Substitutions in a nanobody against a Paraclostridium PRD domain-containing protein

The target was a PRD domain-containing protein from Paraclostridium, possibly a single domain of it.

Target sequence: MDIRLATLHQAGIIDKQTLLYLRNIVIKLKGIGIEENSDDMQRMITHFAMAISRQQKCEVAYEMEDFLYEEVKKDKYYKESLRLWEDIQIDIPIEFSENEKKFMILHLCTLINNK

Starting nanobody, numbered sequentially like the target: EVQLVESGGGLVRAGGSLRLSCAASLRSPLIFIDAMGWFRQDPGKEREFVAAILTFRDITSYPDSVKGRFTISKDNARNAVYLQMNNLKPEDTAVYYCAVAQVLSRSREEWDYWGQGTQVTVSS

Predicted starting complex, target first:
Amino acid sequence: MDIRLATLHQAGIIDKQTLLYLRNIVIKLKGIGIEENSDDMQRMITHFAMAISRQQKCEVAYEMEDFLYEEVKKDKYYKESLRLWEDIQIDIPIEFSENEKKFMILHLCTLINNK
Amino acid sequence: EVQLVESGGGLVRAGGSLRLSCAASLRSPLIFIDAMGWFRQDPGKEREFVAAILTFRDITSYPDSVKGRFTISKDNARNAVYLQMNNLKPEDTAVYYCAVAQVLSRSREEWDYWGQGTQVTVSS
């Protein structure tokens, strides 16, 4: 995981502040029993890094299709994922759009399902 | 970068079946693919969505024209997607394209990488 984050920073995809923030998020999620090196964790962290970068650059976020968000809201861990996001977002270095939040909730549900 | 290799096309009589395969070759361990799908196109027409699947969830999508006849599936270990096409009809004749998306989009046509296509011909 740390090699992935360092590589994203060296490639100029994320800045130093984002790198340090995401390292702390990995530690936090590991602390609640989520596998650090699972494919789902690596996918989520990469998406999170790209989402932060998009918002720092004021780029337009992809809109989640309605059918997909309806499936996300039906997930048995949807409410737990929302609470986890609230904890994660406290120290996030930028303002997160509602649409980007929807994609993060999808990934958090996936992590908790496979925990 | 992602390279896509499609296979499994061919000629089949109406009512028959075909199974298309698509394997993705990733050039970097940093690349993740969020969705894989199939599109088809007749000459001179717009590309038509056929099927999609999320790589990290068992969530699929089909248009009504193929629902119940076509099934998409994935093999994440091989970065591969398959399309099982049953009860084929002459109107299913087209070039079928595999596509992948790194990030889910509003439109199924806004996919990042595309295969070269495989011909499917359904005769009467």

All structures and binding changes here were predicted by computer, and none was observed experimentally.

With Leu30Asp in CDR1 and Ile59Phe in CDR2, predicted binding in round 1 came out about equal to the starting design, our baseline. The phenyl ring extended position 59's reach from the target's Leu68 and Glu71 to Val72 and Leu106. Asp30, though, only grazed target Arg4 and let go of Thr7, so gain and loss may have cancelled. We kept neither.

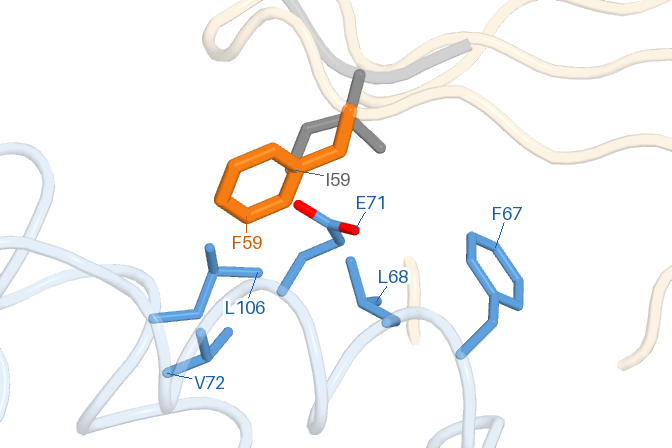
Ile59Phe near target Leu68, Glu71, Val72 and Leu106, with the old side chain gray, the new one orange and target residues blue. These views use one predicted model apiece and draw its polar contacts as dashes; some don't hold up in repeat predictions, and the text doesn't count them.

As a variant of the baseline, round 2's Gln102Leu in CDR3 was a stronger predicted binder. Neither side chain touched the target consistently, so the benefit was presumably indirect. The nanobody repositioned, bringing its Leu54 against target Leu68 and its Val103 and Leu104 against Thr46. This became the baseline.

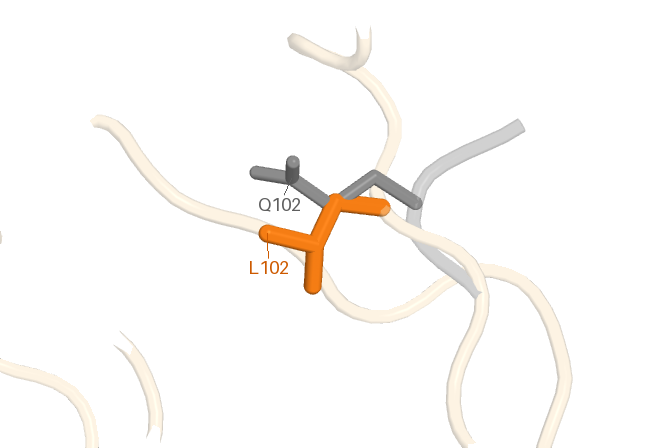
Gln102Leu, with no target residue near enough to draw.

Round 3 evaluated Phe32Leu and Asp34Asn in CDR1 with Ser61Asp in CDR2. This binder was predicted to bind as strongly as the baseline. Leu32 covered less of the target than phenylalanine had, Asn34 traded a salt bridge to target Arg43 for a hydrogen bond, and position 61 stayed against Phe67. The binder moved, gaining contacts in CDR3 and losing others in CDR1. The baseline stood.

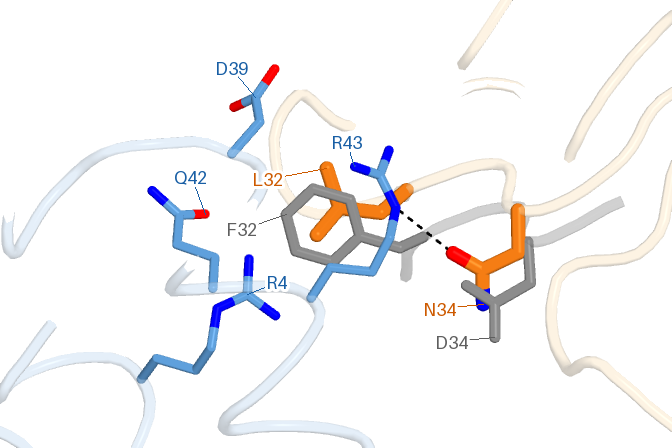
Phe32Leu and Asp34Asn near target Arg4, Asp39, Gln42 and Arg43.

With Phe32Leu alone, in round 4, computed binding again came out about level. Leucine held the target's Gln42 and Arg43 but gave up Arg4 and Asp39, suggesting that the ring's extra reach added little. It was not adopted.

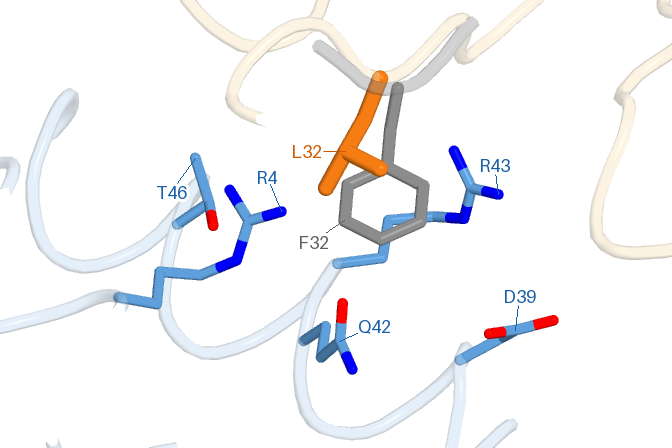
Phe32Leu near target Arg4, Asp39, Gln42 and Arg43.

In round 5, the variant with Pro29Ser in CDR1 and Glu110Lys in CDR3 was a stronger predicted binder. Serine preserved proline's backbone hydrogen bond to target Arg4. Glu110 had sat near the target's like-charged Glu65, and lysine turned that into a salt bridge while still touching Tyr62. The charge reversal was the likelier cause, though it was not tested alone. Both joined the baseline.

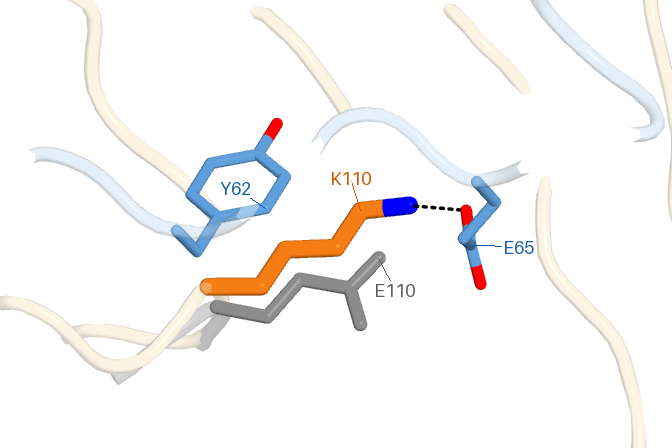
Glu110Lys beside target Tyr62 and Glu65.

Round 6 evaluated Phe32Trp with Leu54Arg in CDR2. This binder was predicted to bind far more weakly. Tryptophan added target Asp39, and Arg54 formed a salt bridge with Glu65, but the binder's Leu30 and Ile33 lost backbone hydrogen bonds and Asp34 lost its salt bridge to target Arg43. The larger side chains may have unseated CDR1, and both were dropped.

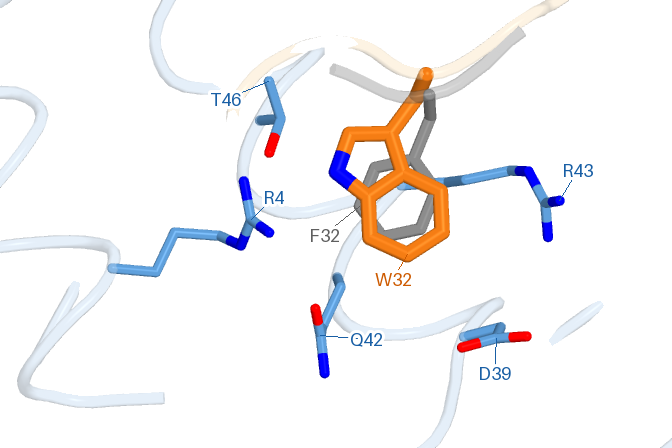
Phe32Trp near target Arg4, Asp39, Gln42 and Arg43.

With Phe32Leu on the updated baseline, in round 7, modelled binding came out about the same. Leucine touched the target's Arg4, Gln42 and Arg43 just as phenylalanine had, apparently an adequate stand-in. The baseline was unchanged.

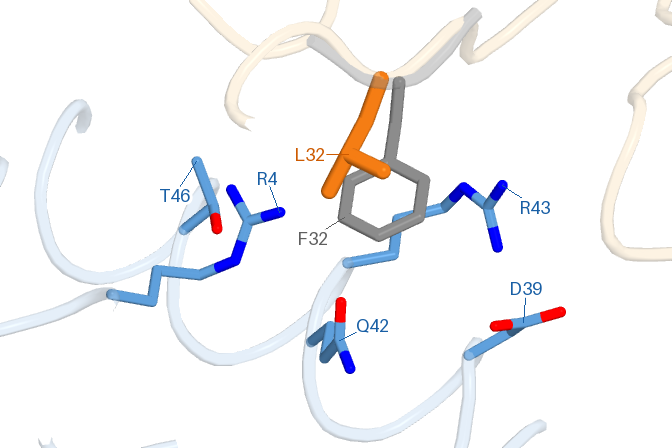
Phe32Leu beside target Arg4, Gln42 and Arg43.

In round 8, the variant with Phe32Leu, Asp34Asn and Ser61Asp was a stronger predicted binder. The nanobody resettled, and Leu32 left the target's Arg4 and Gln42 to lie along Arg43, Thr46, His47 and Met50. Asn34 replaced the salt bridge with hydrogen bonds to Arg43 and His47, the binder's Thr55 also bonded to Arg43, and Asp61 stayed against Phe67. The same trio had made no difference in round 3, so its value seemed to depend on the substitutions from round 5. All three were carried forward.

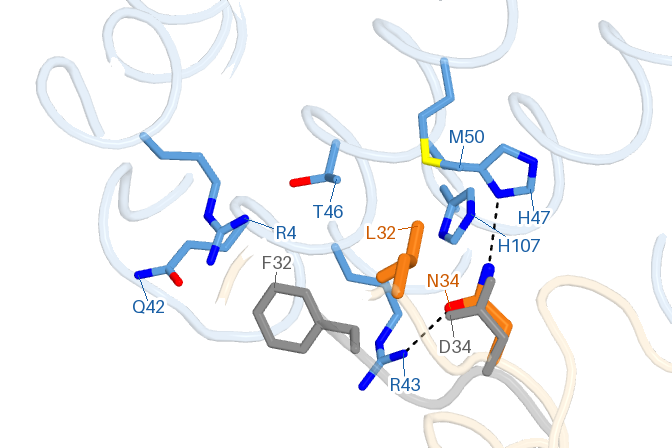
Phe32Leu and Asp34Asn among target Arg43, Thr46, His47 and Met50.

Round 9 evaluated Ser29Phe, Leu32Phe and Asp61Ser. This binder was predicted to bind more weakly than the new baseline. Phe29 added contact with target Arg4 and Thr7, and Ser61 still met Phe67. But Phe32 turned back toward Arg4 and Gln42, away from His47 and Met50, and the hydrogen bonds from Asn34 to His47 and Thr55 to Arg43 disappeared. Undoing that arrangement probably outweighed the gain, and we kept none.

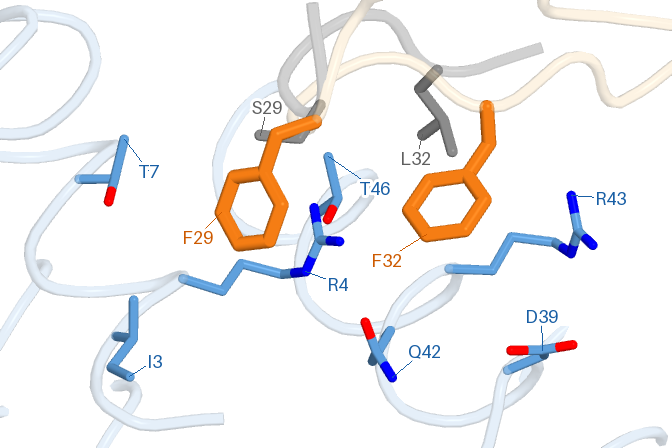
Leu32Phe and Ser29Phe near target Arg4, Thr7, Gln42 and Arg43.

With Leu32Phe, Asp61Ser and the CDR2 substitution Arg57Gln, predicted binding in round 10 came out far weaker. Phe32 again left the target's His47 and Met50. Glutamine still hydrogen-bonded to Thr110 but, being neutral, could not keep arginine's salt bridge to Asp75. That plausibly explained the steeper fall than in round 9, and the variant was discarded.

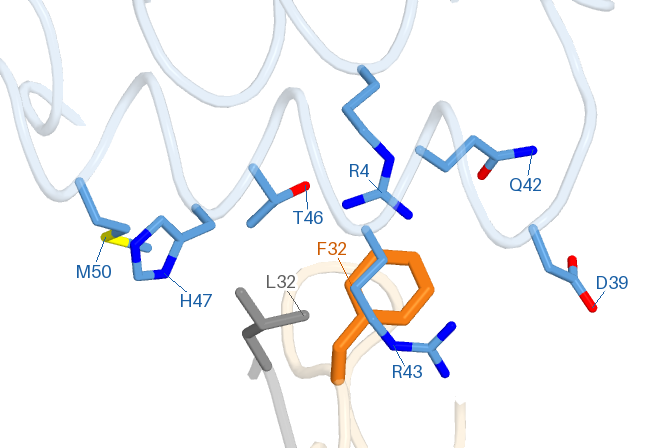
Leu32Phe near target Arg4, Gln42, Arg43, His47 and Met50.

As a variant of the baseline, round 11's Leu30Phe with Asp61Gly was a much weaker predicted binder. Position 30 swapped the target's Thr7 and Leu8 for Arg4, while glycine, lacking a side chain, only brushed Phe67 and Leu68. The binder shifted and lost its hold on His47 and Met50. Either substitution could have started that movement, and neither was retained.

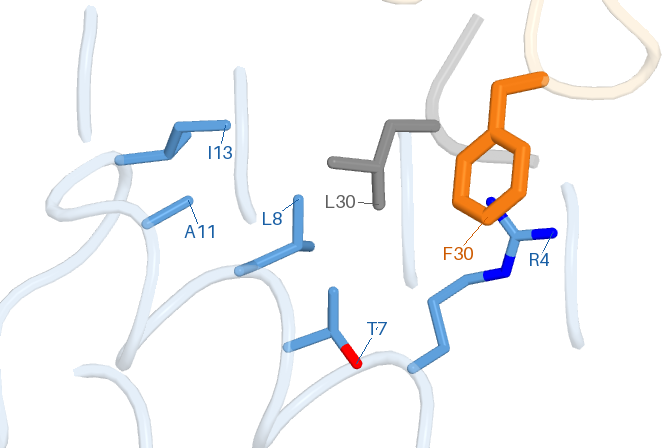
Leu30Phe near target Arg4, Thr7 and Leu8.

Round 12 evaluated Ile33Tyr in CDR1. This binder was predicted to bind more weakly. Isoleucine's backbone had hydrogen-bonded to target Arg43, whereas tyrosine made no lasting contact, and neighbouring Leu32 came off Arg43 and His47. The bulky ring probably reshaped the loop, so isoleucine stayed.

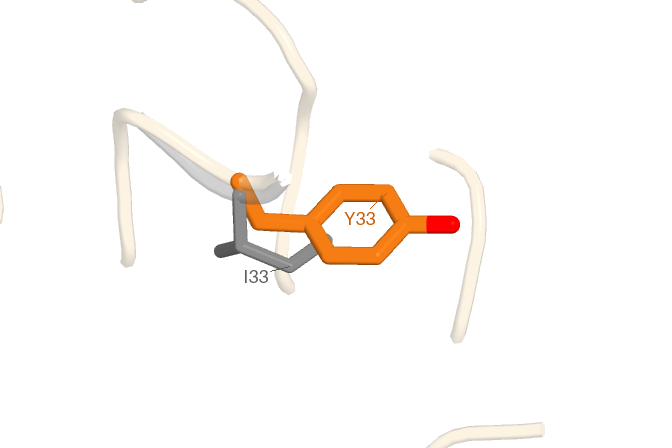
Ile33Tyr, with no target residue within drawing range.

With Ile33Thr, Leu54Lys and the CDR3 substitution Leu104Gly, predicted binding in round 13 came out far weaker. The old residues had supplied a backbone bond to target Arg43 and hydrophobic contact with Leu68 and Phe67, respectively. The variant could not be placed reliably, so removing so much nonpolar surface was only a possible explanation. It was set aside.

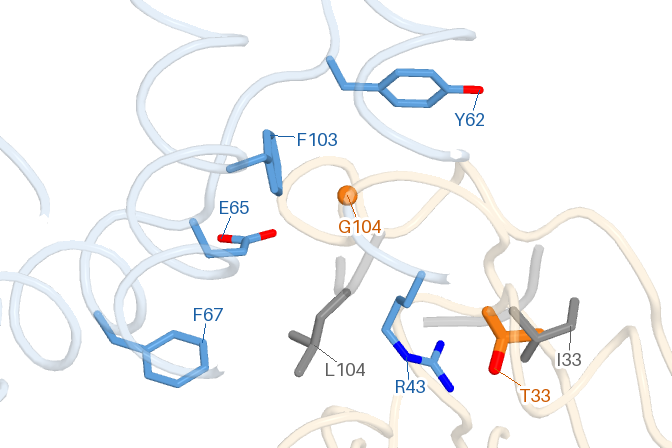
Leu104Gly and Ile33Thr, overlaid on the baseline's pose, near target Arg43, Tyr62 and Phe67.

In round 14, the variant with Ile33Leu, Arg57Ala and Leu102Tyr was a far weaker predicted binder. Leu33 kept the backbone bond, and Tyr102 reached beyond target Tyr62 to hydrogen-bond with His47 and Arg54. Alanine, however, surrendered arginine's links to Asp75 and Thr110, and the binder's Leu32 and Asn34 lost contacts too. The missing arginine was a likely contributor, and the baseline remained.

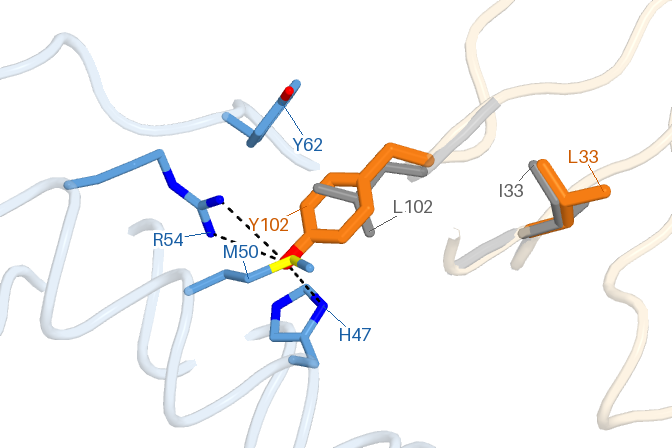
Leu102Tyr and Ile33Leu near target His47, Met50, Arg54 and Tyr62.

Round 15 evaluated Ser29Val and Leu30Met. This binder was predicted to bind much more weakly. Valine lost the backbone bond to target Arg4, methionine held Leu8 but not Thr7, and the binder's Leu32 withdrew from Arg43, His47 and Met50. Modest changes early in CDR1 seemed to travel along the loop. We kept neither.

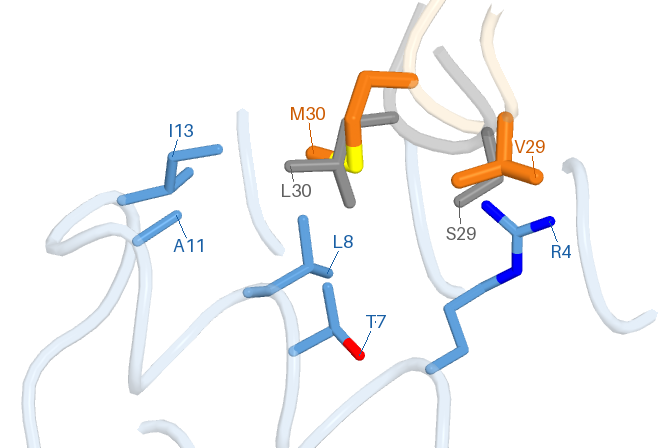
Leu30Met and Ser29Val near target Arg4, Thr7 and Leu8.

With Leu54Tyr and Asp61Ser, in round 16, computed binding came out far weaker. Tyrosine kept target Leu68 and added Phe67 and a hydrogen bond to Glu65, while Ser61 remained against Phe67. Yet the binder moved, taking Leu32 off Thr46, His47 and Met50. As in round 6, a local gain at position 54 seemed to come at CDR1's expense, and the pair was dropped.

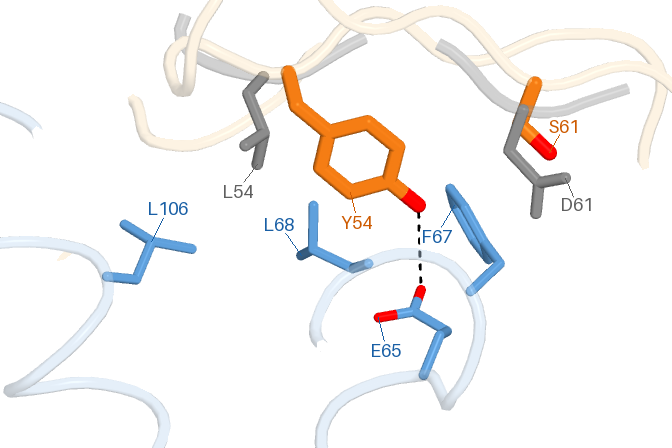
Leu54Tyr and Asp61Ser near target Glu65, Phe67 and Leu68.

As a variant of the baseline, round 17's Arg57Glu with Asp61Arg was a much weaker predicted binder. No dependable binding position emerged, so the new contacts were unknown. Glutamate would be expected to repel the target's Asp75, arginine's former partner, although Arg61 beside Phe67 may also have mattered. Neither was adopted.

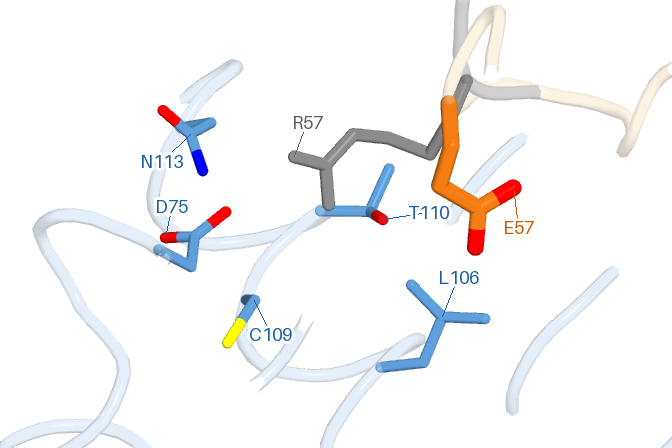
Arg57Glu, overlaid on the baseline's pose, near target Asp75 and Thr110.

Round 18 evaluated Leu30Phe, Leu32Tyr and Leu102Phe. This binder was predicted to bind about as strongly as the baseline. Phe30 kept the target's Thr7 and Leu8. Tyr32 left His47 and Met50 and hydrogen-bonded to Arg4 and Gln42, while Phe102 covered the vacated pair, perhaps compensating from CDR3. The baseline stood.

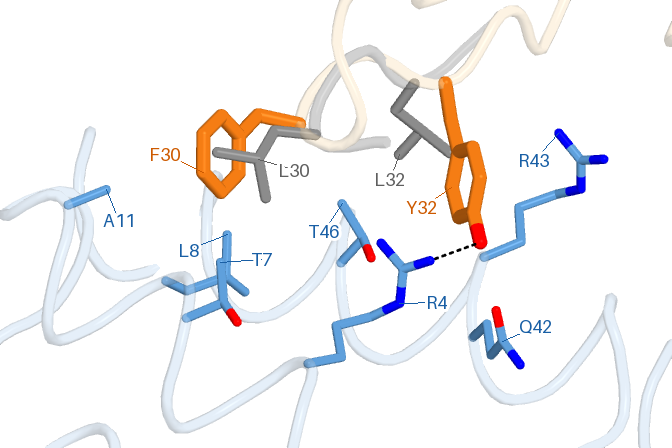
Leu32Tyr and Leu30Phe near target Arg4, Thr7, Leu8 and Gln42.

With Phe56Ile in CDR2 and Arg106Asp in CDR3, predicted binding in round 19 came out far weaker. The smaller isoleucine kept target Arg43 and Leu106 but missed His107 and Thr110. Asp106 lost arginine's backbone bond to Glu65 and sat near the target's like-charged Glu59. Both plausibly hurt, and the displaced binder also shed CDR1 contacts. Both were discarded.

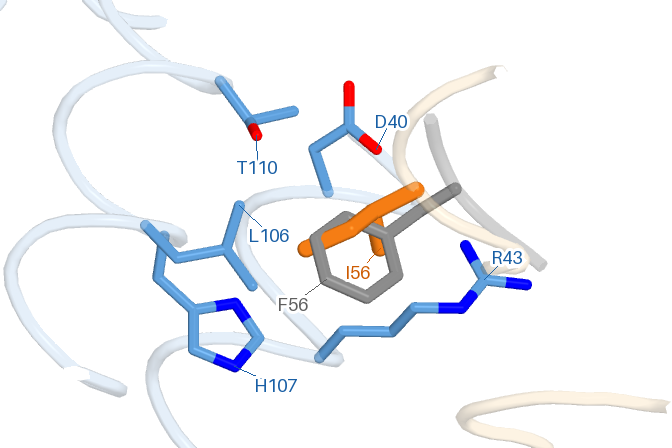
Phe56Ile near target Arg43, Leu106, His107 and Thr110.

The best design overall came from round 8 and carried Pro29Ser, Phe32Leu, Asp34Asn, Ser61Asp, Gln102Leu and Glu110Lys. It was predicted to bind far more strongly than the start, with a confidently modelled interface.

Final sequence: EVQLVESGGGLVRAGGSLRLSCAASLRSSLILINAMGWFRQDPGKEREFVAAILTFRDITDYPDSVKGRFTISKDNARNAVYLQMNNLKPEDTAVYYCAVALVLSRSREKWDYWGQGTQVTVSS

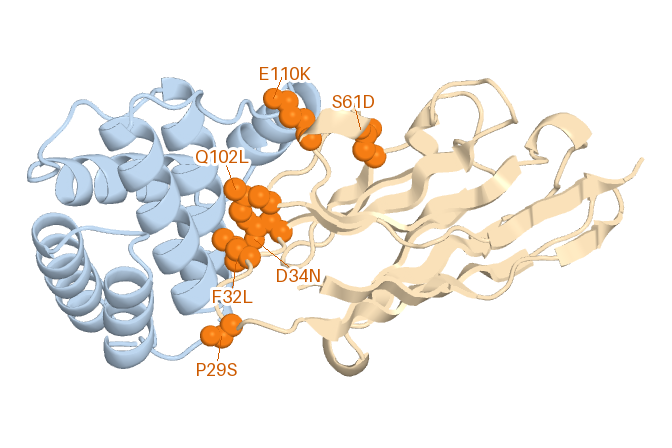
The final complex, with the target pale blue, the binder pale orange and side chains that differ from the start as orange spheres.

So what did this target want? The predictions favored hydrogen bonds to its Arg43 from the binder's Ile33 backbone, Asn34 and Thr55, together with nonpolar cover over His47 and Met50, supplied by Leu32. Ahead of these, Ser29 bonded to target Arg4 through its backbone, and Leu30 rested against Thr7 and Leu8.

In CDR2, they favored leucine at 54 against target Leu68, an aromatic ring at 56 spanning Arg43, Leu106, His107 and Thr110, and arginine at 57 facing Asp75. Asp61 was favored in combination, though its contact with Phe67 did not explain why. In CDR3, they favored hydrophobic residues at 102 to 104 against the target's Tyr62, Phe103 and Phe67. Lysine was preferred at 110, although its salt bridge was absent from the final interface.

The predictions argued against acidic residues facing the target's Glu59, Glu65 or Asp75, against tyrosine at 33, and against replacing Leu54 or Arg57, though most of that evidence came from combined substitutions. Above all, they favored keeping CDR1 seated, since new contacts elsewhere rarely made up for losing its hold around the target's Arg43 and His47.